Designing a nanobody against a cupin domain protein

A patch of strands and loops that mixes small, nonpolar and charged side chains poses a chemical problem: a binder must cover the greasy surface without stripping water from charges it cannot pair. The target here, a cupin domain-containing protein from an Actinomycetes bacterium, presented such a patch to a nanobody (VHH). All structures were computed, and every statement about binding is a prediction from a modeled interface, not a measurement.

Target sequence: MTSYRLVDAADFEGRRKPVARELGARAVKLNQFDSQPGQGGHEHDERESGQEEVYVALRGSGVLRVDGEEVPLEPGRYVLVEPEATRQVVAGPEGLSYAVVGAVVESGS

Starting nanobody: QVQLVESGGGLVQPGRSLRLSCAASGYSVRRKANAWYRQAPGKQRELVASIFITGITLYADSVKGRFTISRDNGKNTVYLQMNSLKPEDTAVYYCNVFLSDYWGQGTQVTVSS

Folding the sequences together gives this model.
Amino acid sequence: MTSYRLVDAADFEGRRKPVARELGARAVKLNQFDSQPGQGGHEHDERESGQEEVYVALRGSGVLRVDGEEVPLEPGRYVLVEPEATRQVVAGPEGLSYAVVGAVVESGS
Amino acid sequence: QVQLVESGGGLVQPGRSLRLSCAASGYSVRRKANAWYRQAPGKQRELVASIFITGITLYADSVKGRFTISRDNGKNTVYLQMNSLKPEDTAVYYCNVFLSDYWGQGTQVTVSS
């Protein structure tokens, strides 16, 4: 057993890259999305999973829609989204590469 | 039925300005994101500017600082103000209800000396 595993974004095909699953991570969820200009993700929530999520822009820019509000996404900005909030990411004219890091909200801290 | 009609294109010299208009019907421009795309001869259609419901705007790097997308909710119209035009801005410009298949017919912009 090695003490680390790695993948590169180039190892994946398509917009959605299930990085944490490919790494075999047990506790942390991480997906990278490489959206083309004007491409929108699916509108959804994480109510069933109970996951809080942090949205992180890697390259380009776009808008994160959360419960009818709009938040610009760009490198250097981080957005926490509660499990029950309806969210959708929309890429701007330069496209948007972003990561979504998720974990189940723990009770009893 | 959604309809989008572009106007304001033409032949201009480099460095000049044009304002494109997109008259919308069948929906309210304040309730949808709207966009301008362009397509130059032999090239793929590219997203140039977008305006979101709350007024957030995003631009392609090639036009940032020169082009401004805006809307007039009272006239149900989306605009593209194009300043400091360059020959490489020559294209057919299309307005679009963002994230949809609703497109205008396009308006030609030609920038040439």

Residues are numbered sequentially along each chain, not by an antibody scheme. In the starting model, the binder's CDR2 lay across the target's strands, with Phe52 on Val63 and Val90 and with Ile53 and Thr54 hydrogen-bonded to Glu70. CDR3 also reached Val90, while the framework met target loops at Pro37, Pro93 and Glu94. Each variant was built on the best design so far, the current lead, and compared with it.

1. Modeling suggested that, upon changing Ser50 to Arg in CDR2 and Phe98 to Leu in CDR3, the binder lost much of its affinity. Ser50 had only grazed target Pro93, and Phe98 had rested on target Gly38 and Val90. The variant could not be placed reliably. A long, charged arginine may have fitted poorly beside the proline, but the two effects were not separated.

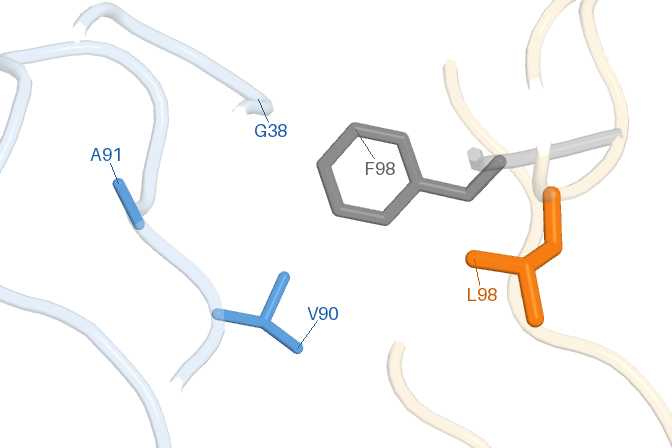
Phe98 to Leu, overlaid on the earlier pose near target Gly38, Val90 and Ala91, with the old side chain gray, the new one orange and target residues blue. The close-ups each come from a single predicted structure, whose polar contacts are dashed; the text counts only contacts that most of the models share.

2. The variant with Ile53 to Thr in CDR2 had a predicted affinity similar to the current lead's. Ile53 had made a backbone hydrogen bond to target Glu70; threonine also bonded to that residue, and binder Phe52 gained contact with it. One polar interaction seemed to stand in for another, and the lead was unchanged.

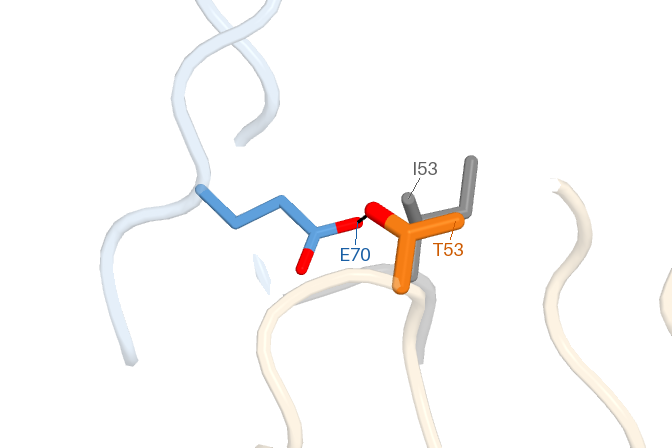
Ile53 to Thr beside target Glu70.

3. Ile53 to Thr with Thr54 to Leu, when placed in the current lead, shifted predicted binding sharply for the worse. No dependable pose emerged. Because Thr53 alone had been tolerated, suspicion fell on Leu54. Thr54 had packed against target Glu70 and hydrogen-bonded to it, whereas leucine offered that carboxylate no polar side-chain partner.

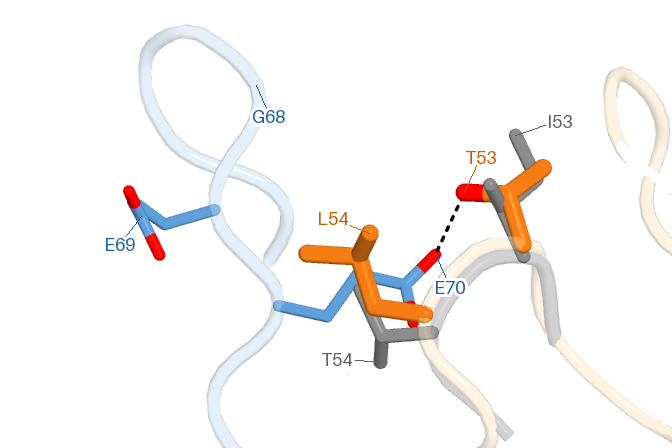
Thr54 to Leu and Ile53 to Thr near target Gly68, Glu69 and Glu70.

4. With Gly55 to Arg in CDR2 and Leu99 to Thr in CDR3, the modeled interaction was undermined. Gly55 had brushed target Glu70 and Leu99 had lain against target Val90, but neither replacement held a steady contact. The arginine thus found no acidic partner, and new packing of binder Ile53 on Glu70 did not compensate. Either substitution could have been responsible.

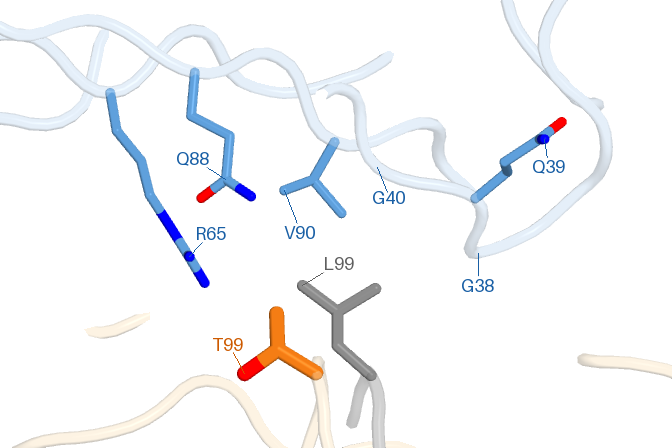
Leu99 to Thr near target Gly38, Gly40, Gln88 and Val90.

5. Upon changing Leu58 to Thr in CDR2 and Phe98 to Arg, the binder was predicted to lose a great deal of affinity. Leu58 had covered target Ser61, Gly62, Gly92 and Pro93, and Phe98 had covered Gly38 and Val90. The model gave no trustworthy arrangement for the variant. Glycines leave backbone exposed for nonpolar side chains to lie on, a role for which a short threonine and a charged arginine were probably both ill suited.

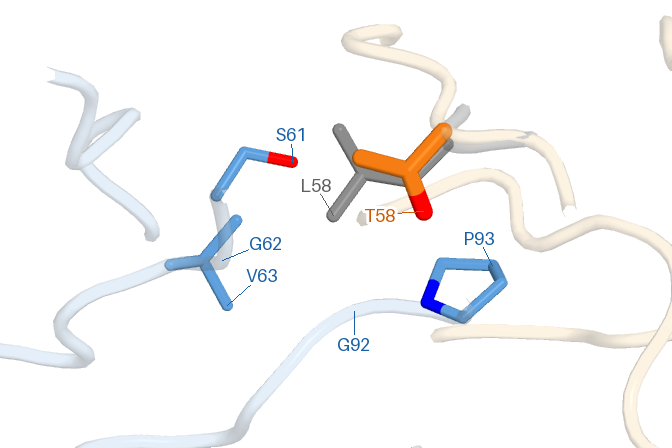
Leu58 to Thr near target Ser61, Gly62, Gly92 and Pro93.

6. For the variant with Tyr59 to Val in CDR2 and Leu99 to Ser, computed affinity was far lower. Tyr59 had lightly touched target Pro93 and Glu94, while Leu99 had packed on Val90. Both side chains became smaller, but without a reliable pose the loss could not be traced to either.

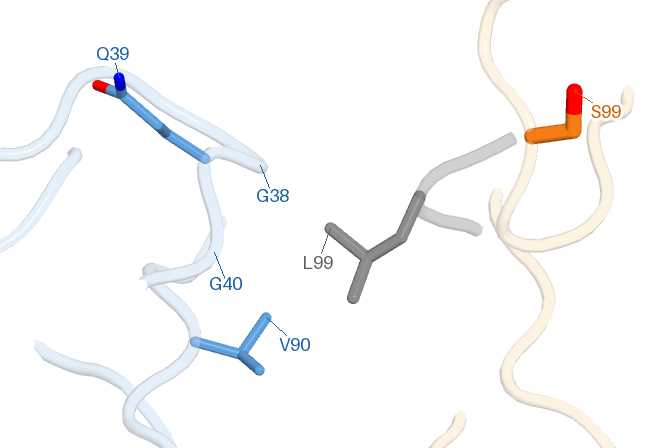
Leu99 to Ser, overlaid on the earlier pose near target Gly38, Gln39, Gly40 and Val90.

7. Ala33 to Asp in CDR1, when placed in the current lead, shifted predicted binding very unfavorably. Alanine had made no lasting target contact, and the variant's position on the target was uncertain. Target Arg65 and Glu70 lay nearby, offering an aspartate both attraction and repulsion, but the contacts did not explain the result.

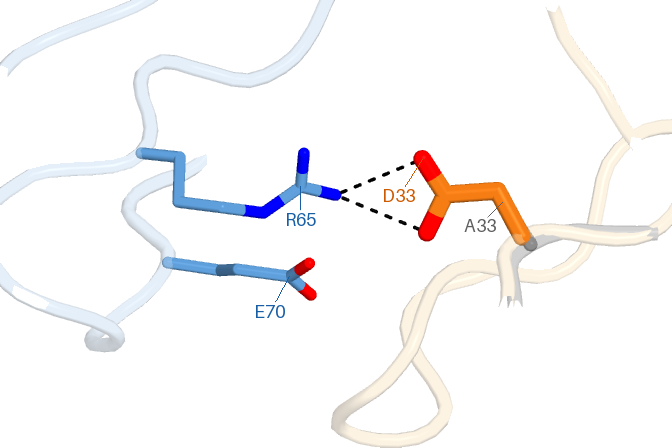
Ala33 to Asp near target Arg65 and Glu70.

8. Following the substitutions Thr54 to Ser and Leu99 to Gln, the modeled interaction was reinforced. Serine kept the hydroxyl group and all of threonine's interactions with target Glu70. Glutamine gave up leucine's packing on Val90 and only skimmed target Gln88, so that packing was evidently dispensable here. No strong new contact accounted for the gain, and both substitutions were carried forward.

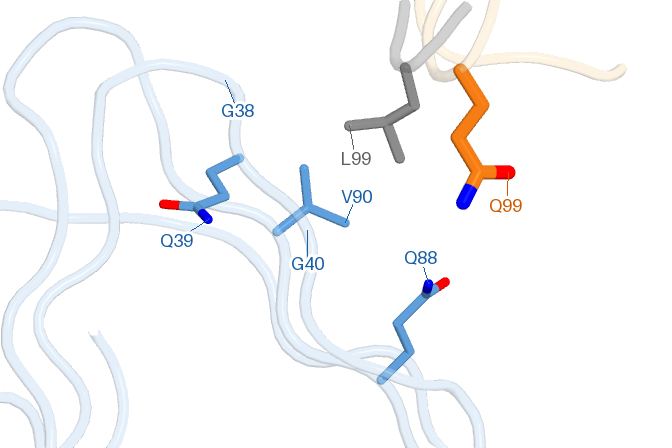
Leu99 to Gln near target Gly40, Gln88 and Val90.

9. Modeling suggested that, upon changing Phe52 to Tyr, the binder lost considerable affinity. Phenylalanine had spanned target Val63 and Val90, whereas tyrosine retained only Val63. The valines could offer the added hydroxyl no hydrogen bond, and it probably pushed the ring out of its nonpolar seat.

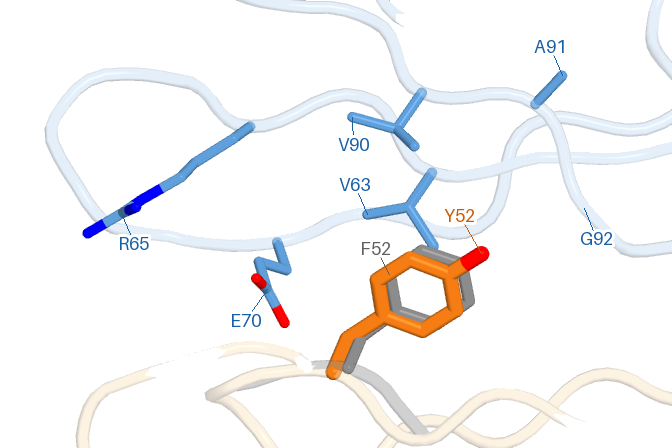
Phe52 to Tyr near target Val63, Arg65, Glu70 and Val90.

10. The Tyr59 to Arg variant had a much lower predicted affinity than the current lead. Both residues made only glancing contact with target Pro93 and Glu94, and arginine formed no salt bridge with the glutamate. The contacts left the loss unexplained, although tyrosine may have helped support the binder's own structure.

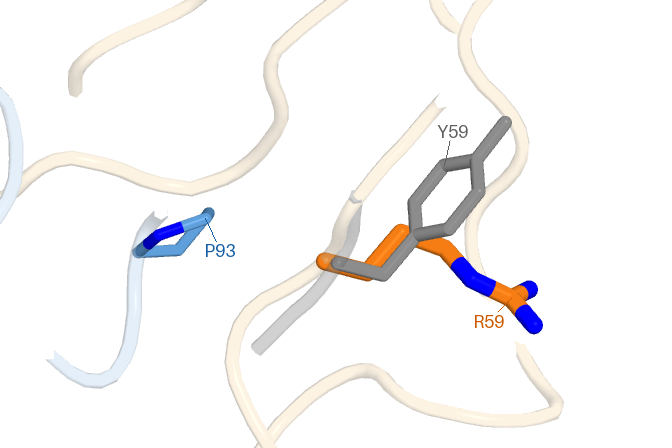
Tyr59 to Arg beside target Pro93.

11. Arg30 to Ser in CDR1 with Phe98 to Leu, when placed in the current lead, shifted predicted binding favorably. Neither residue at position 30 engaged the target steadily. Phe98 had by now been lying on target Gly40 and Val90; leucine kept Val90, while binder Gln99 gained packing on Val90 and Leu58 on Gly92. The smaller side chain may have let its neighbors settle, though credit could not be divided. Both substitutions were retained, and the tolerance of Leu98 here pointed toward Arg50 as the difficulty in variant 1.

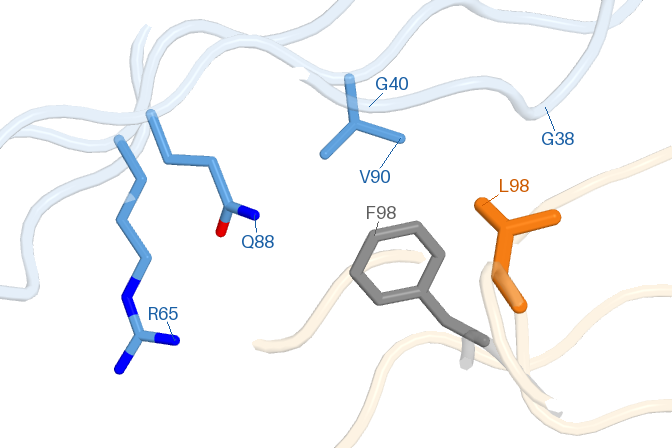
Phe98 to Leu near target Gly38, Gly40 and Val90.

12. Due to Ala33 to Asp, now made in this altered background, the modeled interaction was strengthened. Where alanine had made no steady contact, aspartate formed a salt bridge with target Arg65, despite the like charge of Glu70 close by. Binder Ile53 gained packing on Arg65, and Gln99 traded Val90 for a hydrogen bond to the backbone of target Gly40. Asp33 joined the lead. The contrast with variant 7 suggested that the intervening substitutions had allowed the charge to be accommodated.

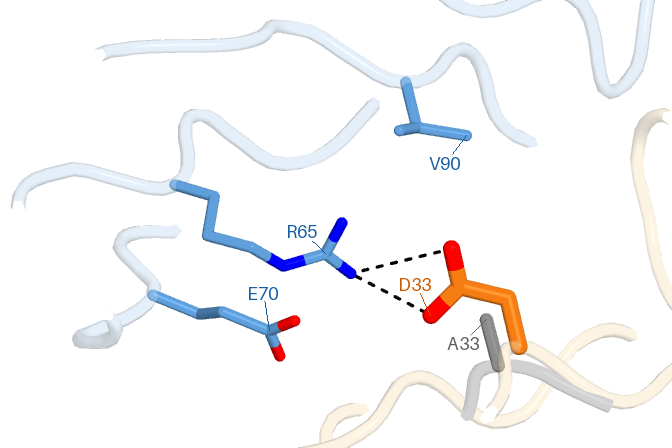
Ala33 to Asp near target Arg65, Glu70 and Val90.

13. Upon changing Ser54 to Arg, the binder was predicted to retain its affinity. Arginine kept the packing and backbone hydrogen bond with target Glu70. It lost serine's other bond to that residue but added a salt bridge to target Glu69 and a hydrogen bond to the Gly68 backbone. The exchange appeared even, so Ser54 stayed. Polarity seemed to matter more than size at this position.

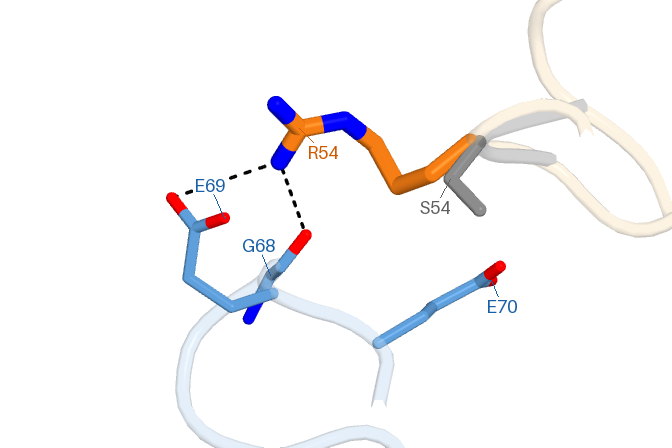
Ser54 to Arg near target Gly68, Glu69 and Glu70.

14. The variant with Phe52 to Glu and Leu98 to Ile had a far lower computed affinity. Phe52 had covered target Val63 and Val90, and Leu98 now sat on Gly38; the variant yielded no credible pose. Putting a carboxylate against valines, near target Glu70, was the likelier cause, although the altered branching at position 98 could have contributed.

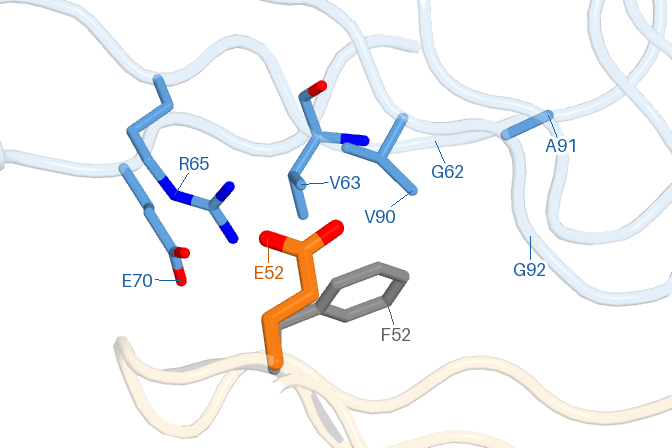
Phe52 to Glu, overlaid on the earlier pose near target Val63, Arg65, Glu70 and Val90.

15. Asp33 to Asn with Ser50 to Ile, when placed in the current lead, left predicted binding about where it was. Asparagine lost the salt bridge to target Arg65 but also removed the repulsion with Glu70. Isoleucine packed on target Gly92 and Pro93, which serine had merely grazed. Elsewhere, binder Gln99 gained Gly38, Ile53 left Arg65, and Leu58 left Ser61 and Gly92. Gains and losses apparently canceled, and neither substitution was kept.

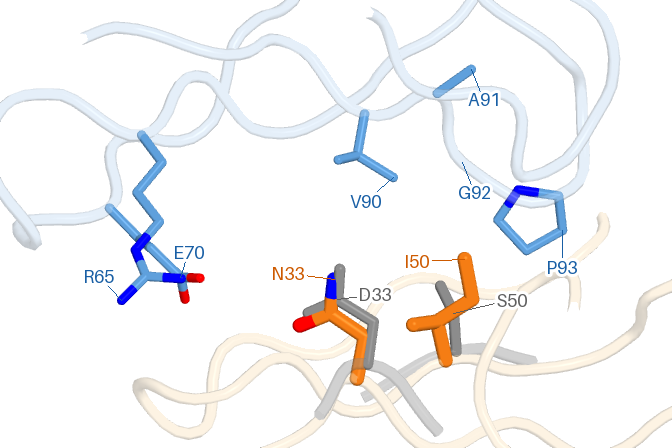
Asp33 to Asn and Ser50 to Ile near target Arg65, Glu70, Gly92 and Pro93.

16. With Phe52 to Leu and Ile56 to Thr, both in CDR2, the modeled interaction was severely undermined. Leu52 touched target Val63 and Glu70 but missed Val90. Thr56 hydrogen-bonded to Glu70 yet surrendered isoleucine's packing on Val63, Glu70 and Pro72, and binder Leu58 slipped off Ser61 and Gly62. One new hydrogen bond seemed a poor return for so much nonpolar contact, whichever substitution cost more.

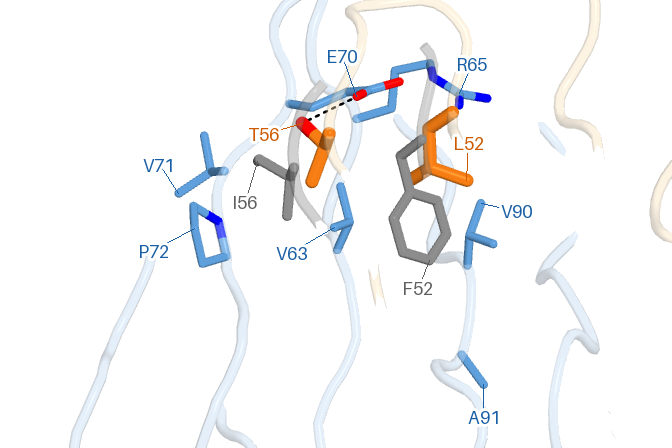
Phe52 to Leu and Ile56 to Thr near target Val63, Glu70, Pro72 and Val90.

17. Modeling suggested that, upon changing Asp33 to Glu, the binder lost much of its affinity. The salt bridge to target Arg65 survived, the close approach to Glu70 disappeared, and binder Leu98 gained Val90. However, Ile53 lost its packing on Arg65, Ile56 on Val63 and Leu58 on Ser61. The extra methylene probably preserved the ion pair at the cost of displacing CDR2.

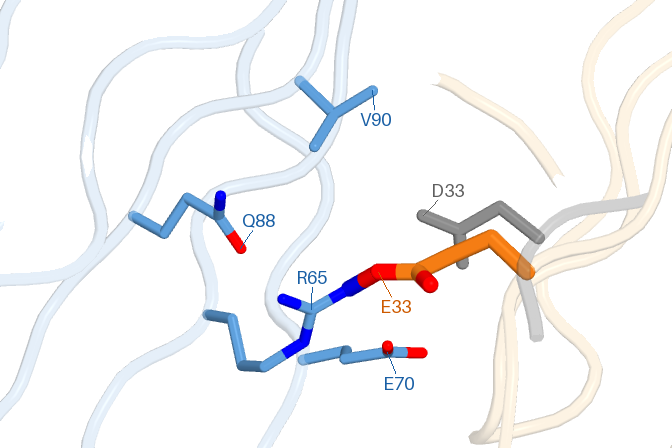
Asp33 to Glu near target Arg65, Glu70, Gln88 and Val90.

The best design overall was variant 12, which carried Arg30 to Ser, Ala33 to Asp, Thr54 to Ser, Phe98 to Leu and Leu99 to Gln. It was predicted to bind far better than the starting nanobody, through a confidently modeled interface.

Final nanobody: QVQLVESGGGLVQPGRSLRLSCAASGYSVSRKDNAWYRQAPGKQRELVASIFISGITLYADSVKGRFTISRDNGKNTVYLQMNSLKPEDTAVYYCNVLQSDYWGQGTQVTVSS

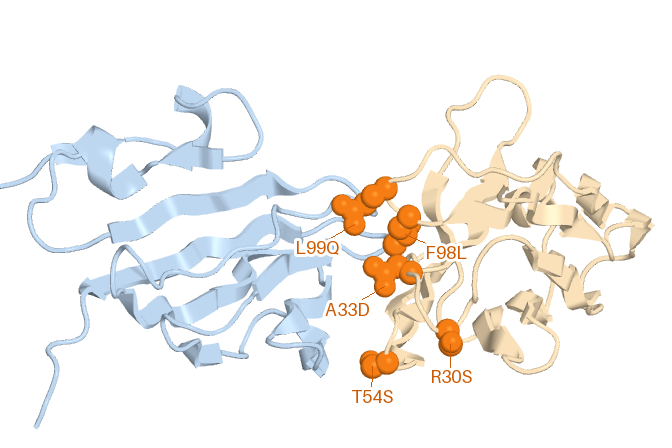
The final complex, with the target pale blue, the binder pale orange and side chains that differ from the start as orange spheres.

The predictions favored a nonpolar core built from binder Phe52 across target Val63 and Val90, Ile56 on Val63 and Pro72, and Leu58 along Ser61, Gly62, Gly92 and Pro93. Framework Leu47 covered Pro37 and Pro93 throughout the start and finish, but was never varied. Around this core, the models preferred a hydrogen-bond donor at binder position 54 for the target's acidic strand near Glu70, and a short aspartate at position 33 for Arg65, though only once other substitutions were in place. In CDR3, Leu98 and Gln99 suited the target's Gly38 to Gly40 loop. The predictions disfavored replacing Phe52 or Tyr59, lengthening Asp33, and combinations that put polar or charged side chains in the nonpolar seats at 56, 58 or 98. Added salt bridges and hydrogen bonds brought no predicted gain when the core's packing was loosened to make them.